Design review of a minibinder against an archaeal acyltransferase

The starting design was an 81-residue helical minibinder set against a largely helical surface of an archaeal 1-acyl-sn-glycerol-3-phosphate acyltransferase. All structures here were modelled, and every effect on binding is a prediction rather than a measurement.

Target sequence: MESSKVYKSVCHMSNAYINKYVDISVSGQENLENLDGGIVAINHSRAGERSKDHLLVCSAFGKNIPIHYFVYNGLYKNPALRFVLNKTKQIPVNPGALNSKVNNKCFSLAREYLSRDDCVAIFPEGMSSNINNIERKRYYPGLAKLVIDSPNKPIIPVRVDTNFKDGGNFFIPDYDKASVVIGEPYYFFKDGDNVDNYLLPEVSKKELINITKTIMEEKVYSLESLI

Starting binder: MSSEEIIEFARNPPPERNGESEEEYDMKMFFVVFAQFPDFTDEQFDDMFLHMYKGLYGEDAEFDEELYRKYKDAWQEIKRR

The predicted pose of the binder on its target:
């Protein structure tokens, strides 16, 4: 289950592709040492579908660390994308629908992957993710739900930044410089907290969004860009 | 499959596997993905083909030169256009 040969081949191709177009500056890779998986919390570097942020993070983490991203379910309509997403064991999700039957299945898959010491990654900002326009950011509740569902797994904060270059398309990025900063993993629930948090009270969607916002603001946006 | 059939598959990939082996389908779909990147060199194609072939058929699998040539010819035709 960890990394399949198909997953490694996709990572190999993705790394060759993204490094052909983008000069990636990476820091904090040492923070991944000795981890038994974790919840990767990542900003979107910019608004728009051409950001390729998941490819940047995959390249920065290296091909020996499997990452299962929450991925908009609509991307599975494209046969080429569906092939890559299925073979790499990504997690389809409908954003904003915390308690839908589809999204309950995605959180079950995420718990399974985390229990196998893989990483599960989420971009909680949706499509409106300009770091310089924090007042307009919308947060999905999914990061907080993952954290509460798997309290013994660390949060791995990751900040991604890109410049802008005209002329990208669905497969060719609209930037040529990027920064990936991997922060220190940390546990949301500390020693002294009730570790039987399988029994935590029901947490409202609004509270989950506020927890997600707090994590992003304190741990992700605070990381300093390399570009 | 001929190189011409591979090219047509890449232009109109079916929504799901239709009777072929999983390995054959996976190789064809990998080619569909790779064909979206016109800036790769022939050497990059060879590296990617070998990496995927070993992933699908095993690290110790005997290399299938005929299969490689069909995909390489299809790739070169796509690049030529």
């Amino acid at each position: 289950m960890e990394s399949s040969k198909v997953y490694k081949s996709v990572c190999h191709m993705s790394n060759a592709y993204i490094n052909k177009y983008v000069d990636i500056s990476v820091s904090g890779q040492e923070n991944l040492e000795n981890l038994d998986g974790g919840i990767v919390a990542i900003n979107h570097s910019r608004a728009g579908e051409r950001s390729k942020d998941h490819l940047l993070v995959c390249s920065a983490f290296g091909k020996n660390i499997p990452i299962h991203y929450f991925v908009y379910n609509g991307l599975y309509k494209n046969p080429a994308l569906r092939f890559v997403l299925n073979k790499t064991k990504q997690i389809p999700v409908n954003p904003g629908a915390l308690n839908s039957k589809v999204n309950n299945k995605c959180f079950s898959l995420a718990r399974e992957y985390l229990s196998r010491d893989d990483c599960v990654a989420i971009f909680p900002e949706g499509m409106s993710s300009n770091i310089n326009n924090i007042e307009r950011k919308r947060y999905y509740p999914g990061l907080a739900k993952l954290v509460i569902d798997s309290p013994n797994k660390p949060i791995i904060p990751v900040r991604v930044d890109t410049n802008f270059k005209d002329g990208g398309n669905f497969f060719i990025p609209d930037y040529d410089k990027a920064s990936v900063v991997i922060g220190e993993p940390y546990y949301f629930f500390k020693d002294g907290d009730n570790v039987d948090n399988y029994l935590l009270p029901e947490v409202s969607k609004k509270e989950l969004i506020n927890i997600t916002k707090t994590i992003m603001e304190e741990k992700v946006y605070s990381l300093e860009s390399l570009i | 499959m001929s190189s011409e059939e591979i090219i047509e598959f890449a232009r109109n990939p079916p929504p799901e596997r239709n009777g072929e082996s999983e390995e054959e389908y996976d190789m064809k779909m990998f080619f569909v993905v790779f064909a979206q990147f016109p800036d790769f060199t022939d050497e990059q194609f060879d590296d990617m083909f070998l990496h995927m072939y070993k992933g699908l058929y095993g690290e110790d699998a005997e290399f299938d030169e005929e299969l490689y040539r069909k995909y390489k010819d299809a790739w070169q035709e796509i690049k030529r256009r």

The binder's second helix laid Met29, Phe30, Val33 and Phe34 on a hydrophobic patch formed by target Met13, Ala80, Phe83 and Val84, while its Glu22 and Asp26 paired with target Lys87. The following loop reached target Tyr17 and Phe171, and the third helix lay along target Ser9, His12 and Met13. Each round altered the baseline, meaning the best binder so far.

Round 1 tried p.Phe37Ile in the loop after helix 2, where the phenylalanine rested against target Tyr17 and Phe171. The change was predicted to be deleterious. Isoleucine kept only the Tyr17 contact, suggesting that the smaller side chain could not span both rings in this pose.

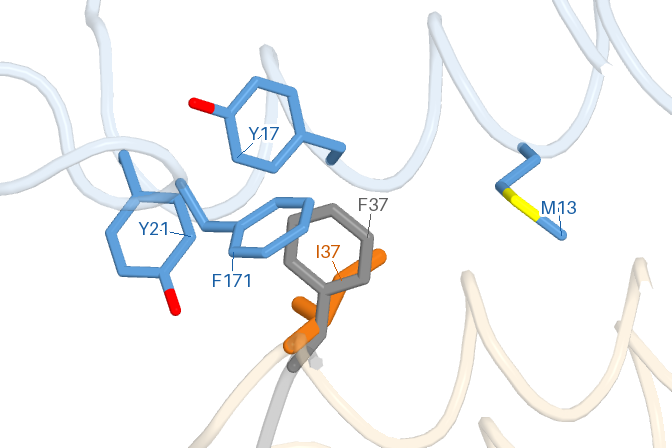
The p.Phe37Ile change near target Tyr17 and Phe171, with the old side chain gray, the new one orange and target residues blue. In every panel, a dashed line is a polar contact in that particular model; the text follows the consensus of the predictions, so the two can differ.

Round 2 combined p.Gln36Ile + p.Asp39Leu + p.Glu59Gln. Gln36 had touched target Phe171, Asp39 had hydrogen-bonded to target Lys20 and Tyr21, and Glu59 had no stable partner. The variant was predicted to bind worse. Ile36 lost contact, while Leu39 kept the backbone bond to Lys20 and leaned on target Tyr21 and Ile172. The lost Tyr21 hydrogen bond may have mattered, but the changes were not separated.

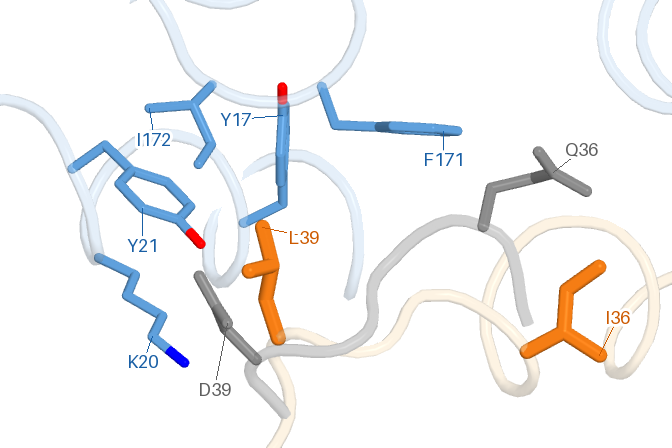
The p.Gln36Ile and p.Asp39Leu changes with target Lys20, Tyr21, Phe171 and Ile172.

Round 3 made p.Met27Ala at a helix 2 position with no lasting target contact. The modelled interface improved, and this became the baseline. Ala27 made no contact either, but binder Phe30 gained target Val10 and binder Leu56 gained target Val6. Removing bulk may have let the helices settle against the target.

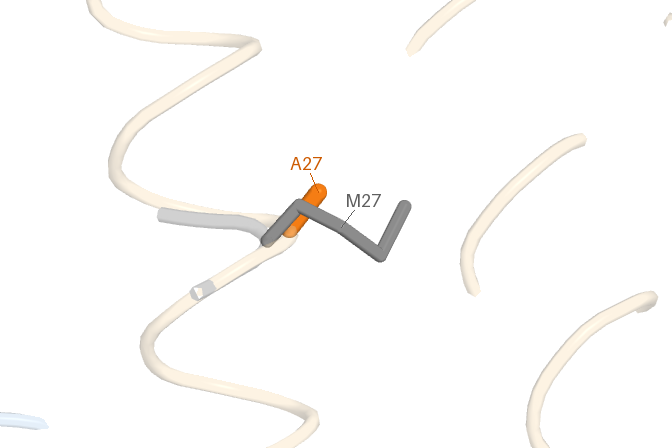
The p.Met27Ala change, with no target residue close enough to draw.

Round 4 tested p.Ser2Thr at the binder's N-terminus, clear of the target. It was predicted to be neutral and was not kept. Threonine likewise found no partner.

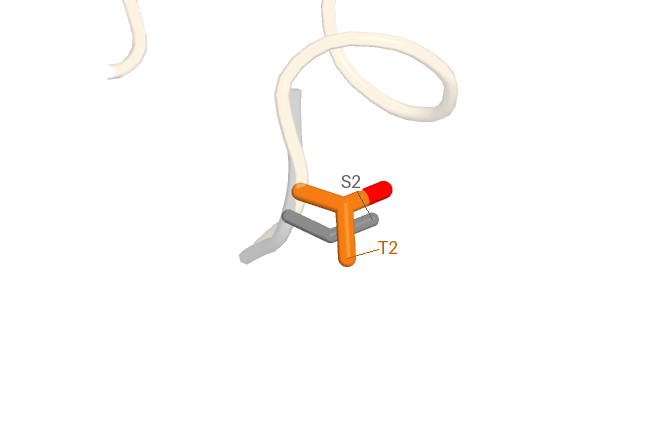
The p.Ser2Thr change, with no target residue in range.

Round 5 introduced p.Asp26Asn in helix 2, where the aspartate touched target Val6 and formed a salt bridge with target Lys87. Predicted binding was about the same, so the baseline stood. The pose shifted, placing Asn26 against target Val6 and Phe83 and binder Tyr25 on target Phe83. New packing may have offset the lost charge pair.

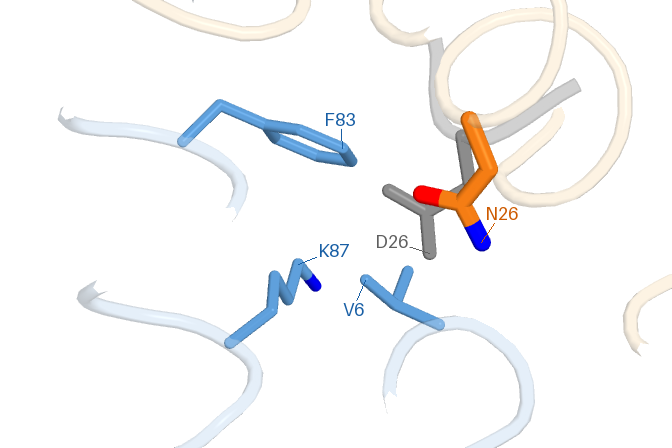
The p.Asp26Asn change with target Val6, Phe83 and Lys87.

Round 6 applied p.Pro13Thr to a loop proline that rested on target Pro79. The result was expected to be a much weaker binder. Thr13 made no stable contact, and binder Pro15 lost its backbone hydrogen bond to target Arg82. Proline's rigidity had probably helped hold this loop in place.

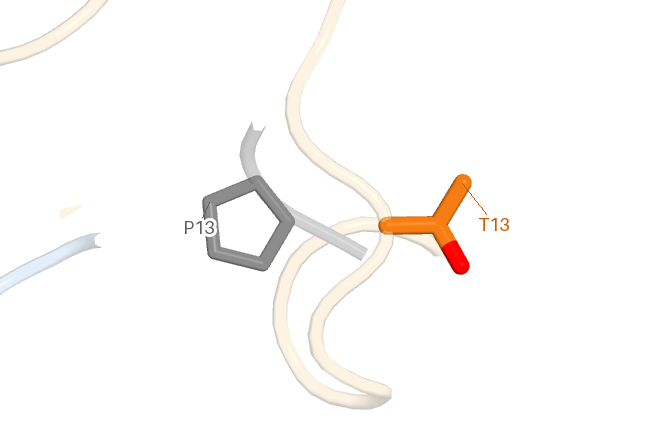
The p.Pro13Thr change, with the old binder overlaid on the new pose and no target residue in range.

Round 7 tried p.Gln44Glu in helix 3, where glutamine only grazed target Lys20. The modelled interface was no better or worse. Glutamate formed a salt bridge with that lysine, perhaps gaining too little to outweigh the cost of desolvating the charges.

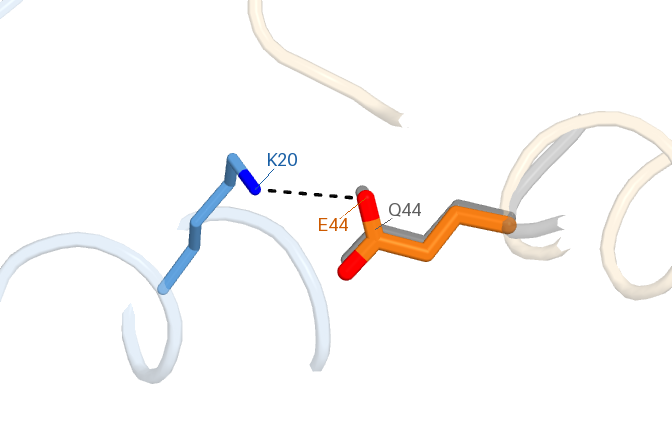
The p.Gln44Glu change beside target Lys20.

Round 8 made p.Phe40Gln, replacing a loop ring that lay against target Ala16, Tyr17 and Lys20. The change was predicted to be neutral. The binder shifted, bringing Gln40 to target Phe171 and its own Val32 to target Ala80, so contacts elsewhere may have compensated for the ring.

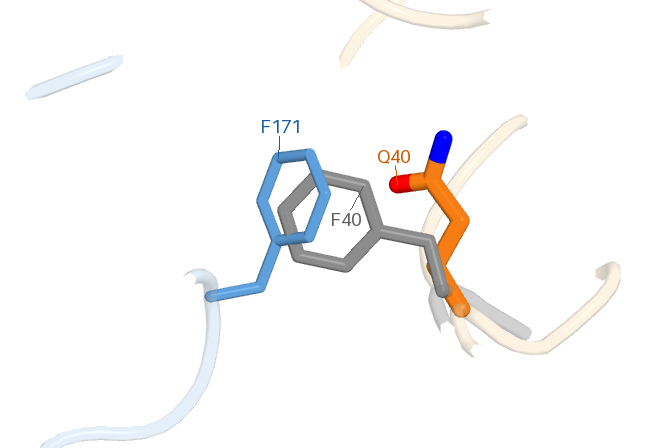
The p.Phe40Gln change near target Phe171, with the old binder overlaid on the new pose.

Round 9 combined p.Phe37Ile + p.Leu50Arg + p.Tyr68Phe. Phe37 had contacted target Tyr17 and Phe171, whereas Leu50 in helix 3 and Tyr68 in helix 4 had no persistent target partners. This design was predicted to bind far better, and all three changes entered the baseline. In a shifted pose, Ile37 met target Phe170 and Phe171, binder Tyr25 reached target Phe83, and binder Phe30 added target Val6 and Val84. Binder Asp26 lost its salt bridge to target Lys87.

Arg50 and Phe68 stayed off the interface. Since p.Phe37Ile alone had been predicted to be deleterious in the starting design, its effect seemingly depended on the surrounding sequence, and no single change could be credited.

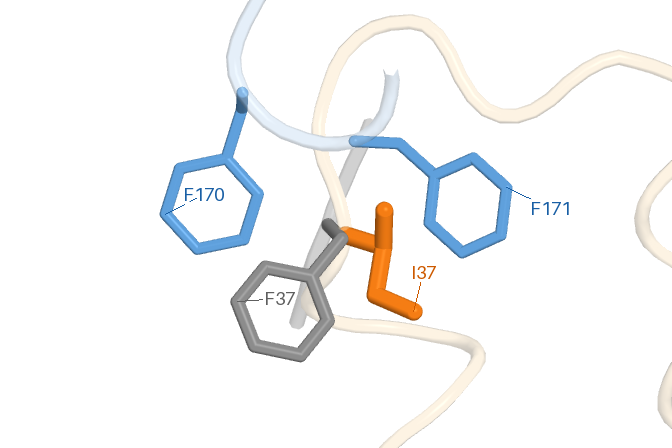
The p.Phe37Ile change with target Phe170 and Phe171, the old binder overlaid on the new pose.

Round 10 tested p.Glu22Pro early in helix 2, where glutamate paired with target Lys87. Predicted binding held level. Proline made no stable contact, which suggested that this salt bridge was dispensable; the first turn of a helix also commonly tolerates proline.

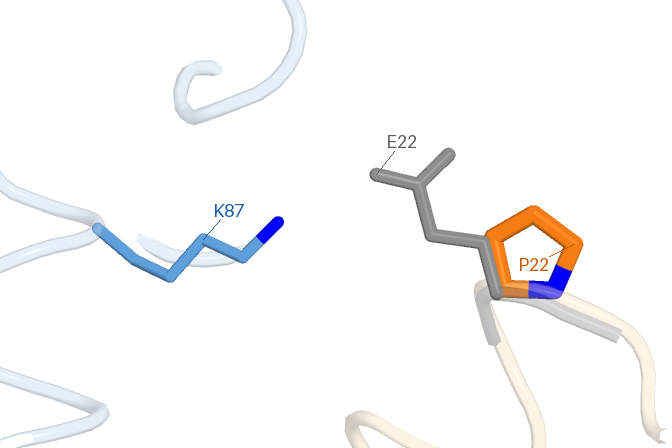
The p.Glu22Pro change near target Lys87.

Round 11 introduced p.Glu59Thr at a loop residue that now hydrogen-bonded to target His12. The variant was expected to be neither a stronger nor a weaker binder. Threonine merely brushed the histidine, so the bond probably contributed little.

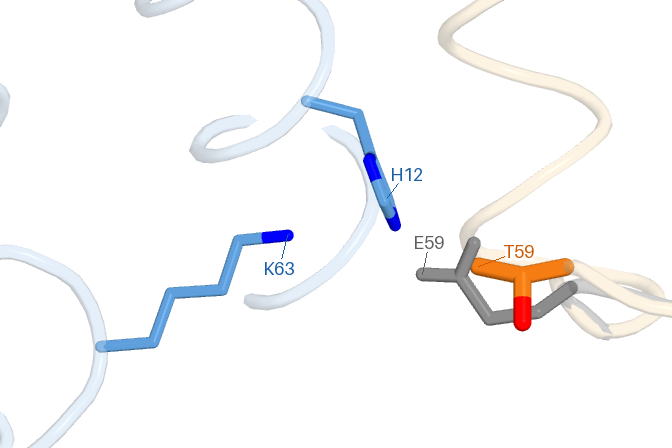
The p.Glu59Thr change with target His12 and Lys63.

Round 12 joined p.Ala10Leu + p.Ile37Phe + p.Thr41Ser. Ile37 had sat against target Phe170 and Phe171, while Ala10 in helix 1 and loop residue Thr41 had no regular contacts with the target. The modelled interface deteriorated sharply. Phe37 retained only Phe170, and binder Pro38 and Asp39 lost target Phe170 and Asn169, respectively. The ring may have fitted the shifted loop poorly, although either companion change could have disturbed the fold.

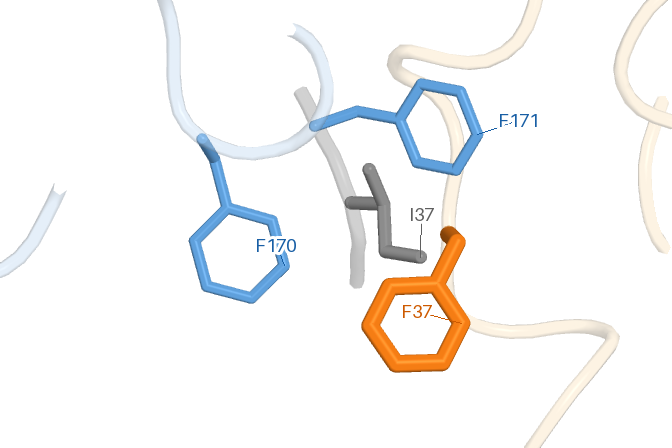
The p.Ile37Phe change with target Phe170 and Phe171.

Round 13 tried p.Gln44His, where glutamine now hydrogen-bonded to target Tyr21 and touched target Phe171. It was predicted to be neutral. Histidine preserved both interactions and added target Ile172, apparently filling much the same polar role.

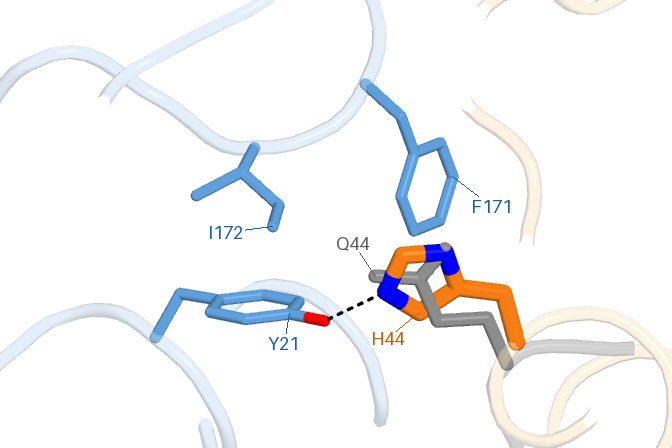
The p.Gln44His change with target Tyr21, Phe171 and Ile172.

Round 14 made p.Phe30Ile in helix 2, whose ring nestled among target Val6, Ser9, Val10, Met13 and Val84. The variant was predicted to bind about as well as the baseline. Isoleucine only skimmed this patch, and the contacts did not explain why that cost so little.

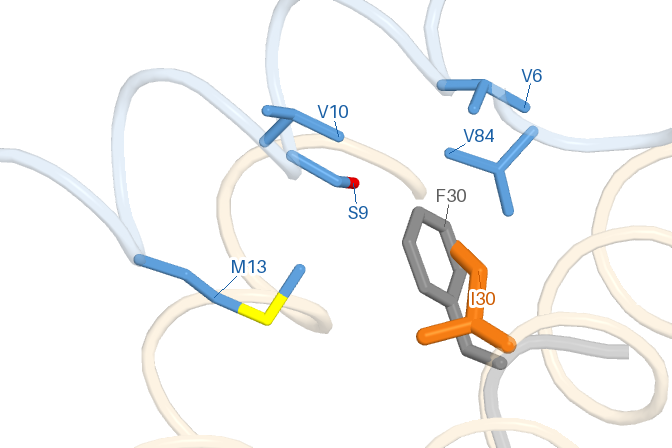
The p.Phe30Ile change among target Val6, Ser9, Val10, Met13 and Val84.

Round 15 tested p.Asp39Ser at a loop position adjoining target Asn169. The predicted effect was neutral. Serine kept the contact, which apparently needed no negative charge.

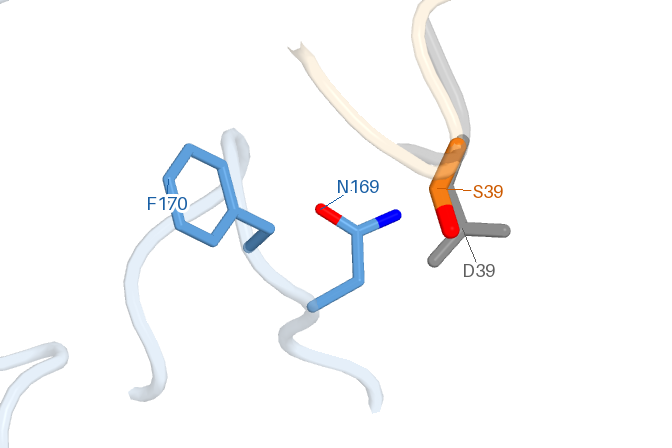
The p.Asp39Ser change with target Asn169 and Phe170.

Round 16 introduced p.His51Gln in helix 3, where histidine lay across target His12, Met13 and Ala16. The modelled interface neither improved nor deteriorated. Glutamine covered the same residues, suggesting that reach mattered more than the ring.

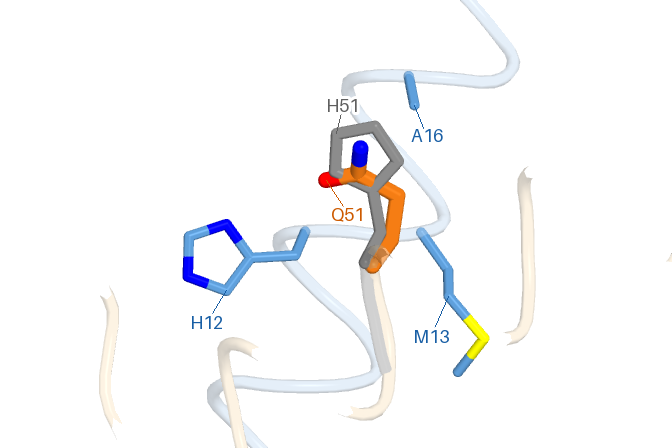
The p.His51Gln change with target His12, Met13 and Ala16.

Round 17 applied p.Asp64Asn to a loop residue without a stable target partner. It was predicted to be strongly deleterious. Asn64 also stayed off the target, yet binder Tyr25, Asp26 and Val32 lost their packing against target Phe83, Val6 and Ala80, respectively. Local contacts offered no explanation, though the aspartate may have supported the binder's own structure.

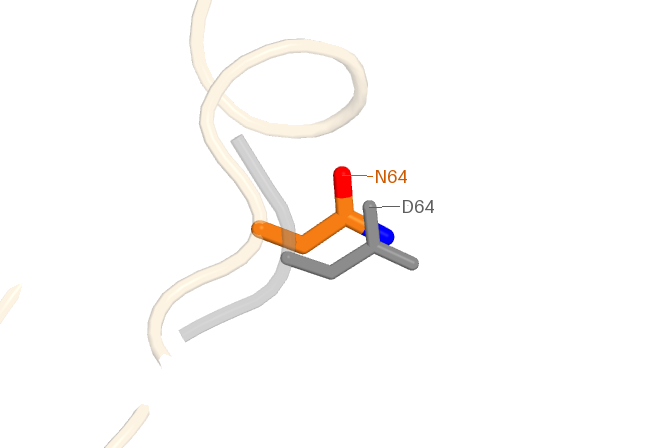
The p.Asp64Asn change, with no target residue near enough to show.

The best design came from round 9 and carried p.Met27Ala + p.Phe37Ile + p.Leu50Arg + p.Tyr68Phe. It was predicted to bind far better than the start, with a confidently modelled interface.

Final binder: MSSEEIIEFARNPPPERNGESEEEYDAKMFFVVFAQIPDFTDEQFDDMFRHMYKGLYGEDAEFDEELFRKYKDAWQEIKRR

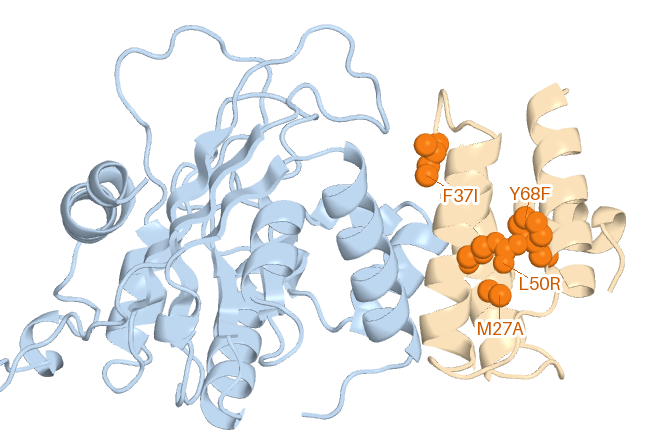
The final complex, with the target pale blue, the binder pale orange and side chains that differ from the start as orange spheres.

Overall, the predictions favored a broad hydrophobic face on binder helix 2, with Tyr25, Met29, Phe30, Val32, Val33 and Phe34 covering the patch around target Val6, Met13, Ala80 and Phe83. Isoleucine was tolerated at binder position 30, and alanine was preferred to methionine at 27. Binder Ile37, Pro38 and Phe40 supplied nonpolar packing for target Phe170 and Phe171, although Ile37 was favored only alongside Ala27, Arg50 and Phe68. On binder helix 3, Met48 and Met52 covered target Met13, while either glutamine or histidine served at 44, bonding to target Tyr21, and at 51.

Adding or removing single peripheral salt bridges made little predicted difference. The predictions argued against threonine for binder Pro13, asparagine for binder Asp64, and the combinations tried in rounds 2 and 12. They also favored care at positions off the interface, where single changes moved predicted binding in both directions.